The surface covered by this nanobody lay along a strand of its target, a BLUF domain-containing protein from an unclassified Brevundimonas, and extended to the adjoining loop and a neighbouring helix. All structures and binding outcomes described here were predictions from modelled complexes, not measurements.

Target sequence: MLYRLVIARELVGGIAPDGRAAAERLGEAMMDNRRDEISGVMLIHAGWLVQMIEGARVDVDRALRRMQADGQGDLHLLGDRPVIHRRATEPIRMCALTPHQVELALAGRALNALEPIELERLLCGEVRRQAA

Starting nanobody: QVQLVESGGGSVQAGGSLRLSCAASGSISSFLTVAWFRQAPGKGREGVAVIDGGTYYADAVKGRFTISQDNAKNTLYLQMNSLKPEDTAMYYCAAVKIRLAGDLRFEPGLYDYWGQGTQVTVSS

Modelled complex:
Amino acid sequence: MLYRLVIARELVGGIAPDGRAAAERLGEAMMDNRRDEISGVMLIHAGWLVQMIEGARVDVDRALRRMQADGQGDLHLLGDRPVIHRRATEPIRMCALTPHQVELALAGRALNALEPIELERLLCGEVRRQAA
Amino acid sequence: QVQLVESGGGSVQAGGSLRLSCAASGSISSFLTVAWFRQAPGKGREGVAVIDGGTYYADAVKGRFTISQDNAKNTLYLQMNSLKPEDTAMYYCAAVKIRLAGDLRFEPGLYDYWGQGTQVTVSS
């Protein structure tokens, strides 16, 4: 059975990490996810890193524990539910939305304040239709 | 390596009150989510009250139970008022170093640290 987790963390200093160390950490995470058959989507916005991951129960639990131990900020588990189909095909894909599109979807809320299903839709590039 | 130890359980008549305590051997403030669970005979563990930035309660105990935390004393409390026979259960303190949202707060499988429990018995 597949599970989808929605996870957030506040970045240290409120700034997206950049440079060699950040690239190495991302590469390691991609290798870990590929090995464990985890797929996912990541978004960095307004000092938050939000991601969804999909995989078998044991594998997503192991990934969650790796994130918990990596020292990159307090972990927020926002959603954890069984799913029938994957929404992501790559070990880690960056969310395609622009910062402006993300702010429109947030409507003044913090990323970690959205319902898990809203975050899944946002990460996969879905924005709410404006009310008429 | 944090150990949790509950105390304050006992027998009371319906309508009575009890206050449960959960002492932590290390810093309880190092946990992002702390909670009380309970287990009645023949049933699974169910969430009762949670602190995770805010306070959250199961519907069955709202308005009667109050969870609180004293970081200086490394202690989590559950004040239980207007007790009913259906509140009879073994009560457990639990904690985890992850913030939890929504219904996940009441999922026992997400908590890593547990006490041994304290019995609460409410008679008619």
């Amino acid at each position: 059975m597949l599970y989808r987790l929605v996870i957030a963390r506040e970045l240290v200093g409120g700034i997206a990490p950049d440079g060699r160390a950040a690239a190495e950490r991302l590469g390691e995470a991609m290798m870990d996810n590929r090995r464990d058959e985890i797929s996912g989507v990541m978004l960095i916005h307004a000092g938050w890193l939000v991601q969804m991951i999909e995989g078998a129960r044991v594998d997503v639990d192991r990934a969650l524990r790796r994130m918990q131990a990596d020292g990159q900020g307090d972990l927020h588990l926002l959603g954890d539910r069984p799913v029938i189909h994957r929404r992501a095909t790559e070990p880690i894909r960056m969310c395609a939305l622009t910062p402006h599109q993300v702010e429109l979807a947030l409507a003044g809320r913090a990323l970690n304040a959205l319902e898990p299903i809203e975050l899944e839709r946002l990460l996969c590039g879905e924005v709410r239709r404006q009310a008429a | 390596q944090v150990q949790l130890v509950e105390s304050g359980g006992g027998s009371v008549q319906a309508g009575g009150s009890l206050r449960l305590s959960c002492a932590a051997s290390g810093s309880i403030s190092s946990f992002l989510t702390v909670a009380w669970f309970r287990q009645a005979p023949g049933k699974g563990r169910e969430g009762v009250a949670v602190i995770d930035g805010g306070t959250y309660y199961a519907d069955a105990v709202k308005g009667r139970f109050t969870i609180s935390q004293d970081n200086a004393k490394n202690t989590l409390y559950l004040q239980m008022n207007s007790l009913k026979p259906e509140d009879t259960a073994m009560y457990y303190c639990a904690a985890v170093k992850i913030r939890l949202a929504g219904d996940l707060r009441f999922e026992p499988g997400l908590y890593d640290y547990w006490g041994q429990g304290t019995q609460v018995t409410v008679s008619s």

Residues are numbered sequentially along each chain, without an antibody numbering scheme. The target's strand ran from H76 to D80, preceded by loop residues D74 and L75, with R57, L64, R65 and Q68 on the helix.

The binder approached mainly through CDR3. Its R99 and A101 formed backbone hydrogen bonds along the target's L75 to L77 stretch, while its I98, L100, L104 and L110 supplied nonpolar contacts. Each candidate was compared with its parent, the best design up to that point.

## Candidate 1: D112S

For this binder, D112S was predicted to be binding-neutral. The CDR3 aspartate only grazed the target's Q68, and serine did the same. Its negative charge apparently contributed little in this setting, and the parent was retained.

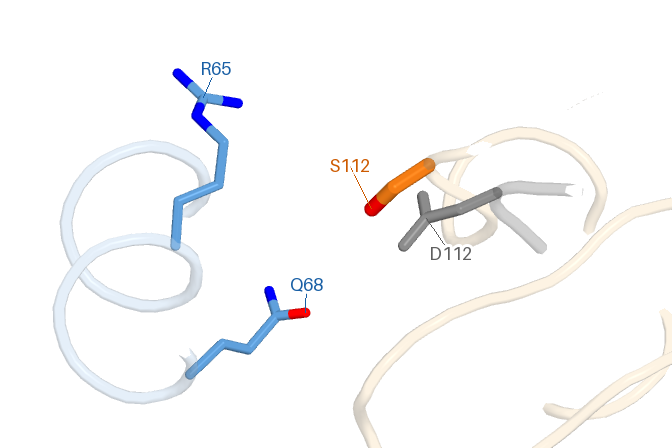
D112S is shown with the old side chain in gray, the new one in orange, and target residues R65 and Q68 in blue. Throughout, dashed lines are the polar contacts of just the one model drawn; the description keeps to bonds found in a majority of the models.

## Candidate 2: L32R

L32R probably made no real difference to predicted affinity. In CDR1, leucine rested against the target's D74. Arginine kept that contact and added a salt bridge, and the binder's R99 also paired with D74. Such ion pairs may only repay the cost of stripping water from the charges. The mutation was not kept.

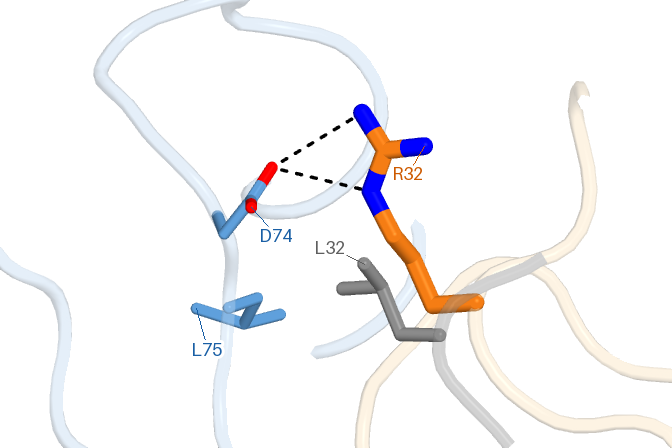
L32R is shown beside target residues D74 and L75.

## Candidate 3: K97Q

In this binder, K97Q sharply reduced predicted binding. The CDR3 lysine had only brushed the target's Q68, yet with glutamine the binder could not be placed reliably. So slight a contact did not explain the loss. Lysine may have supported the loop's shape or supplied a useful charge, and it was retained.

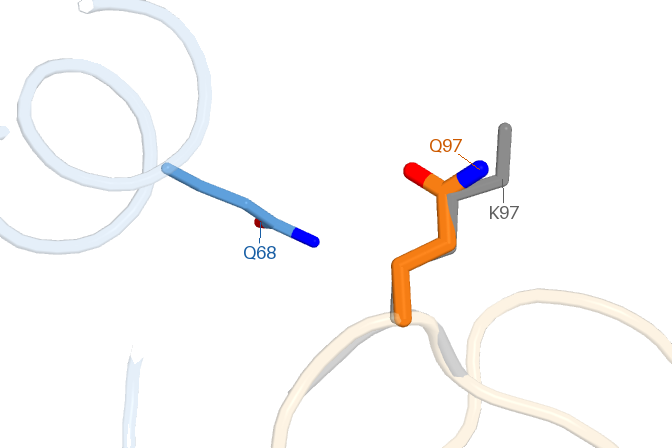
The K97Q variant is laid onto the parent's pose near target residue Q68.

## Candidate 4: E107R

With E107R in place, the binder was predicted to outperform the parent. Glutamate at this CDR3 position had made no lasting contact with the target. Arginine formed a salt bridge with the target's D80 and a hydrogen bond to its backbone.

The charge reversal plausibly replaced repulsion with attraction at the acidic end of the strand, enough to outweigh the nearby positive charge of the target's R57. This candidate became the parent.

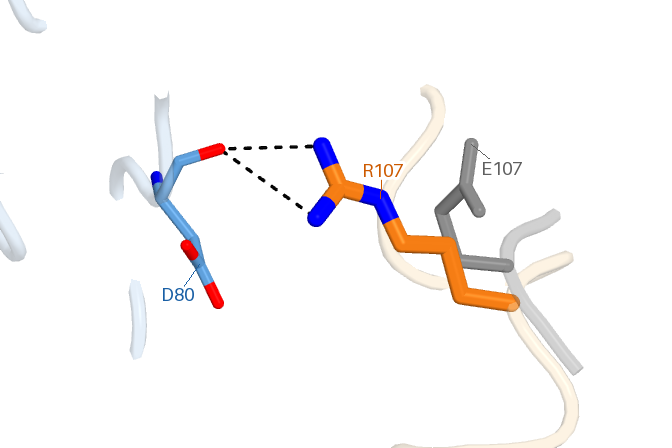
E107R is shown with target residue D80.

## Candidate 5: D52A and D112N

Against the target, the D52A and D112N variant performed better than the parent in the models. Position 52, in CDR2, had no persistent target contact as either aspartate or alanine. In the current parent, D112 formed a salt bridge with the target's R65 and a hydrogen bond to Q68, whereas asparagine merely skimmed Q68.

The gain therefore came despite lost contacts. Removing negative charge may have suited a site bearing D74 and D80, but neither mutation could be credited alone. Both were carried forward.

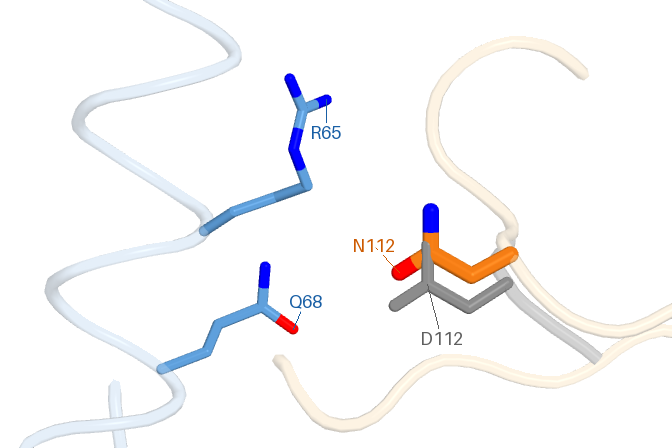
D112N is shown with target residues R65 and Q68.

## Candidate 6: V96I and I98S

Together, V96I and I98S were predicted to hinder binding severely. The binder's position 96, in CDR3, stayed at the fringe of the target's Q68. I98 had nestled among the target's L64, Q68, L75 and L77, where helix met strand, and serine offered only a hydrogen bond to Q68.

A small polar group is a poor partner for clustered leucines, so lost packing was the likelier cause, although V96I was not tested alone. Both mutations were discarded.

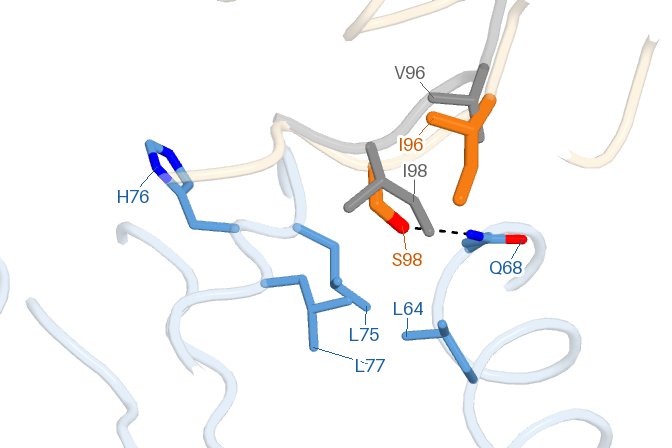
I98S and V96I are shown with target residues L64, Q68, L75, H76 and L77.

## Candidate 7: L32K

The computed result for L32K was a probable loss in affinity. Lysine preserved leucine's contact with the target's D74 and added a salt bridge, so the contacts gave no obvious reason for the decline. Arginine had been neutral here in an earlier parent, and neither positive residue turned the ion pair into a predicted gain. Leucine stayed.

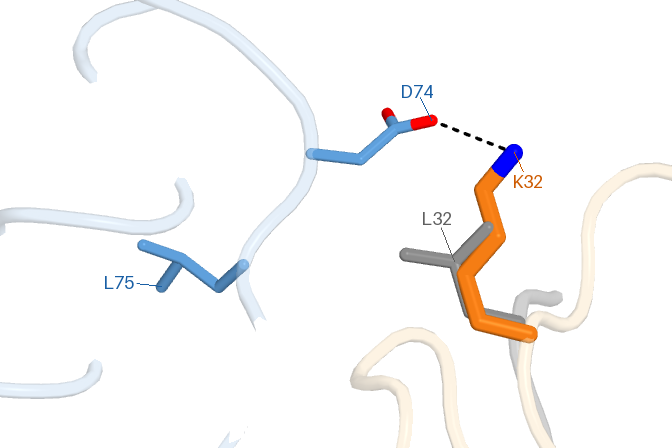
L32K is shown beside target residues D74 and L75.

## Candidate 8: V96I and L104G

Combining V96I with L104G greatly reduced predicted binding. In the parent, V96 lightly touched the target's Q68, while L104 in CDR3 lay across the target's strand from L77 to D80. The candidate had no dependable binding pose.

Glycine removed the side chain covering that stretch and may also have loosened the loop, although a contribution from V96I could not be excluded. Neither mutation was kept.

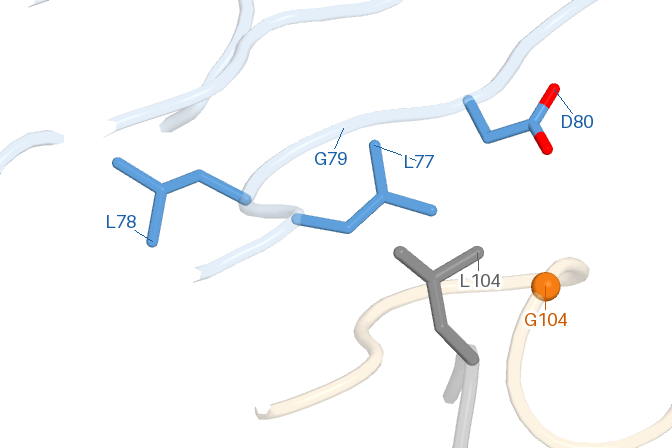
L104G is shown with target residues L77, L78, G79 and D80.

## Candidate 9: R99P and L110P

With R99P and L110P in place, the binder was expected to fall far short of the parent. R99 had hydrogen-bonded through its backbone to the backbone of the target's L75 and L77 and leaned on H76. The binder's L110 had contacted L77. No convincing complex emerged with the prolines.

Proline lacks an amide hydrogen and restricts backbone geometry, so it could have disrupted the strand pairing, the shape of CDR3, or both. The separate effects were unresolved, and the parent stood.

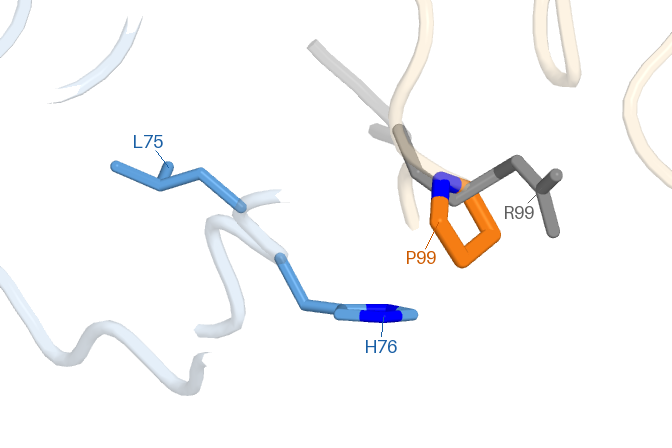
R99P is shown with target residues L75 and H76.

## Candidate 10: R99N

The R99N variant performed on par with the parent in the models. Although shorter and uncharged, asparagine maintained the backbone bonds to the target's L75 and L77 and the contact with H76. This suggested that the position worked chiefly through its main chain. The mutation was not adopted.

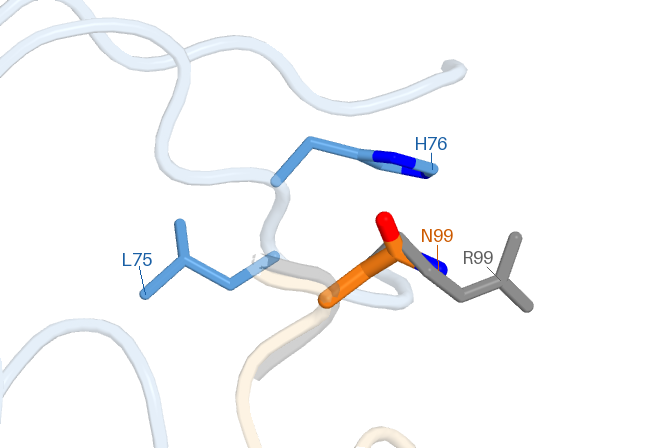
R99N is shown with target residues L75 and H76.

## Candidate 11: L104A

For this binder, L104A was predicted to hinder binding strongly. Leucine had covered the target's L77, L78, G79 and D80, and with alanine the modelled placement became unreliable. Because G79 has no side chain, the strand there probably offered a shallow hollow that leucine could fill and a methyl group could not. This mutation alone showed the position's importance, and leucine was retained.

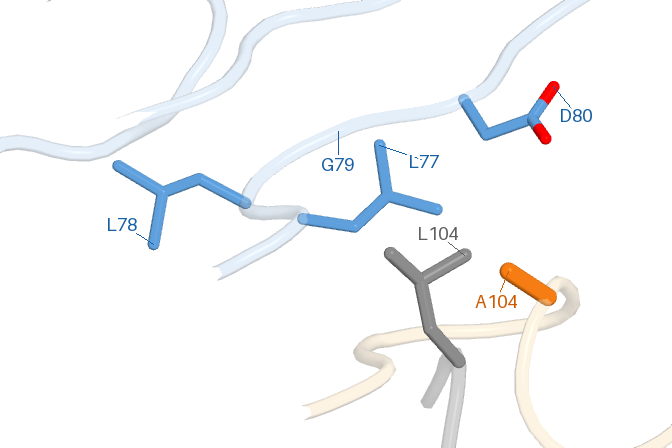
L104A is shown with target residues L77, L78, G79 and D80.

## Candidate 12: R99K

R99K probably left predicted affinity unchanged. Like arginine and asparagine, lysine supported backbone pairing with the target's L75 and L77 and rested against H76. The agreement among these residues strengthened the inference that main-chain geometry mattered more here than side-chain identity. The parent was kept.

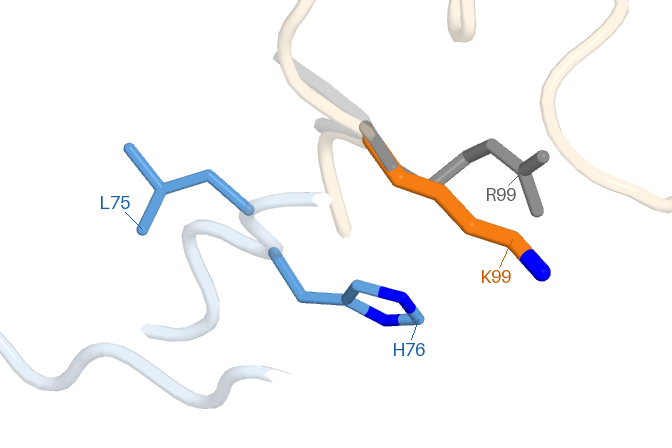
R99K is shown with target residues L75 and H76.

## Candidate 13: L104N

In this binder, L104N reduced predicted binding by a wide margin. Leucine's close fit along the target's L77 to D80 gave way to glancing contacts, and the binder's R107 lost its hydrogen bond to the D80 backbone.

Asparagine approaches leucine in size but is polar. Taken with alanine and glycine, it suggested that the site required both bulk and hydrophobicity, perhaps partly to hold R107 in position. The mutation was rejected.

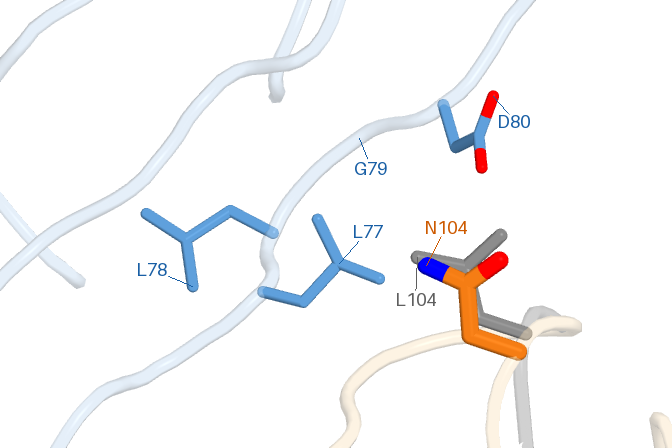
L104N is shown with target residues L77, L78, G79 and D80.

## Candidate 14: K97R and R107L

Carrying K97R and R107L, the binder was predicted to underperform the parent. Arginine at 97 kept lysine's charge and its faint contact with the target's Q68. Leucine at 107 no longer engaged the target, giving up the salt bridge and hydrogen bond to D80 along with the unfavourable proximity to R57.

Losing the D80 interactions was the simplest explanation and agreed with the earlier E107R result, though K97R may have contributed. Neither mutation was carried forward.

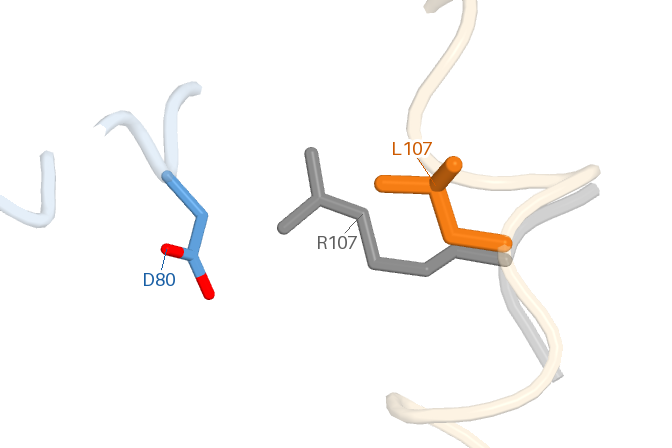
R107L is shown with target residue D80.

## Candidate 15: I98G

Against the target, the I98G variant performed far worse than the parent in the models. Isoleucine had occupied the space among the target's L64, Q68, L75 and L77, and glycine left the binder without a well-defined pose. As with serine, the leucine cluster was presumably left without a nonpolar partner. The parent remained in place.

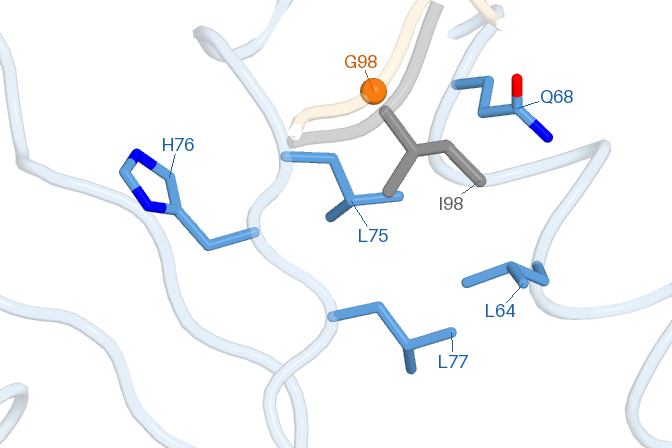
The I98G variant is laid onto the parent's pose, with target residues L64, Q68, L75, H76 and L77.

## Candidate 16: I98M

For this binder, I98M was predicted to help binding. Methionine contacted the same target residues as isoleucine, L64, Q68, L75 and L77, so no new partner accounted for the gain. Its longer, unbranched and more flexible side chain may have fitted the hydrophobic recess more closely. The mutation was kept.

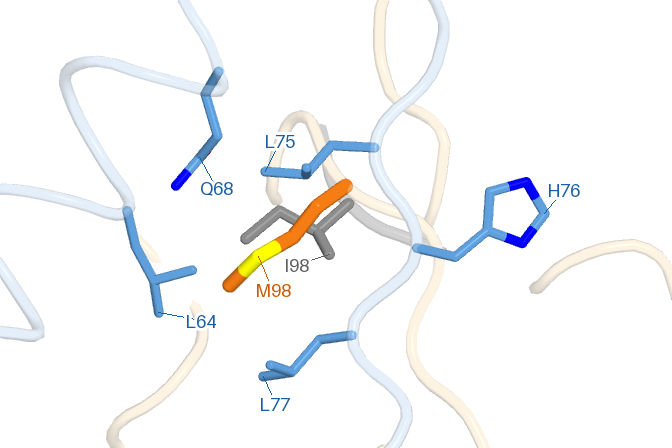
I98M is shown with target residues L64, Q68, L75, H76 and L77.

## What the predictions favoured

The best design carried D52A, I98M, E107R and D112N. Its predicted binding was far better than that of the starting nanobody, and its interface was modelled with moderate confidence.

Final nanobody: QVQLVESGGGSVQAGGSLRLSCAASGSISSFLTVAWFRQAPGKGREGVAVIAGGTYYADAVKGRFTISQDNAKNTLYLQMNSLKPEDTAMYYCAAVKMRLAGDLRFRPGLYNYWGQGTQVTVSS

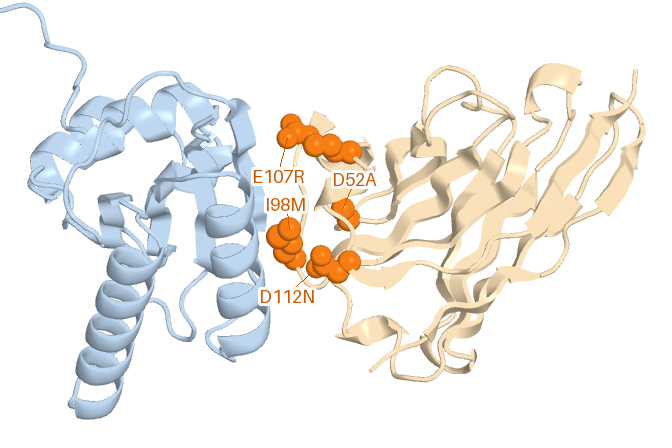
The final complex is shown with the target in pale blue, the binder in pale orange, and the side chains that differ from the start as orange spheres.

The predictions favoured a CDR3 that paired with the target's strand through the backbone of binder residues 99 and 101 and anchored itself with substantial hydrophobic side chains. Methionine was the best residue tried at 98, against the target's leucine cluster, and leucine the best at 104, over L77 to D80. The binder's L100 and L110 added contacts with L77, though neither was tested alone.

Around this core, the models favoured arginine at binder position 107, facing the target's D80, and alanine at 52 together with asparagine at 112. Position 99 accepted arginine, lysine or asparagine. They argued against small or polar residues at 98 and 104, glutamine in place of K97, and paired prolines at 99 and 110. A positive residue at 32, aimed at the target's D74, offered no predicted advantage over leucine.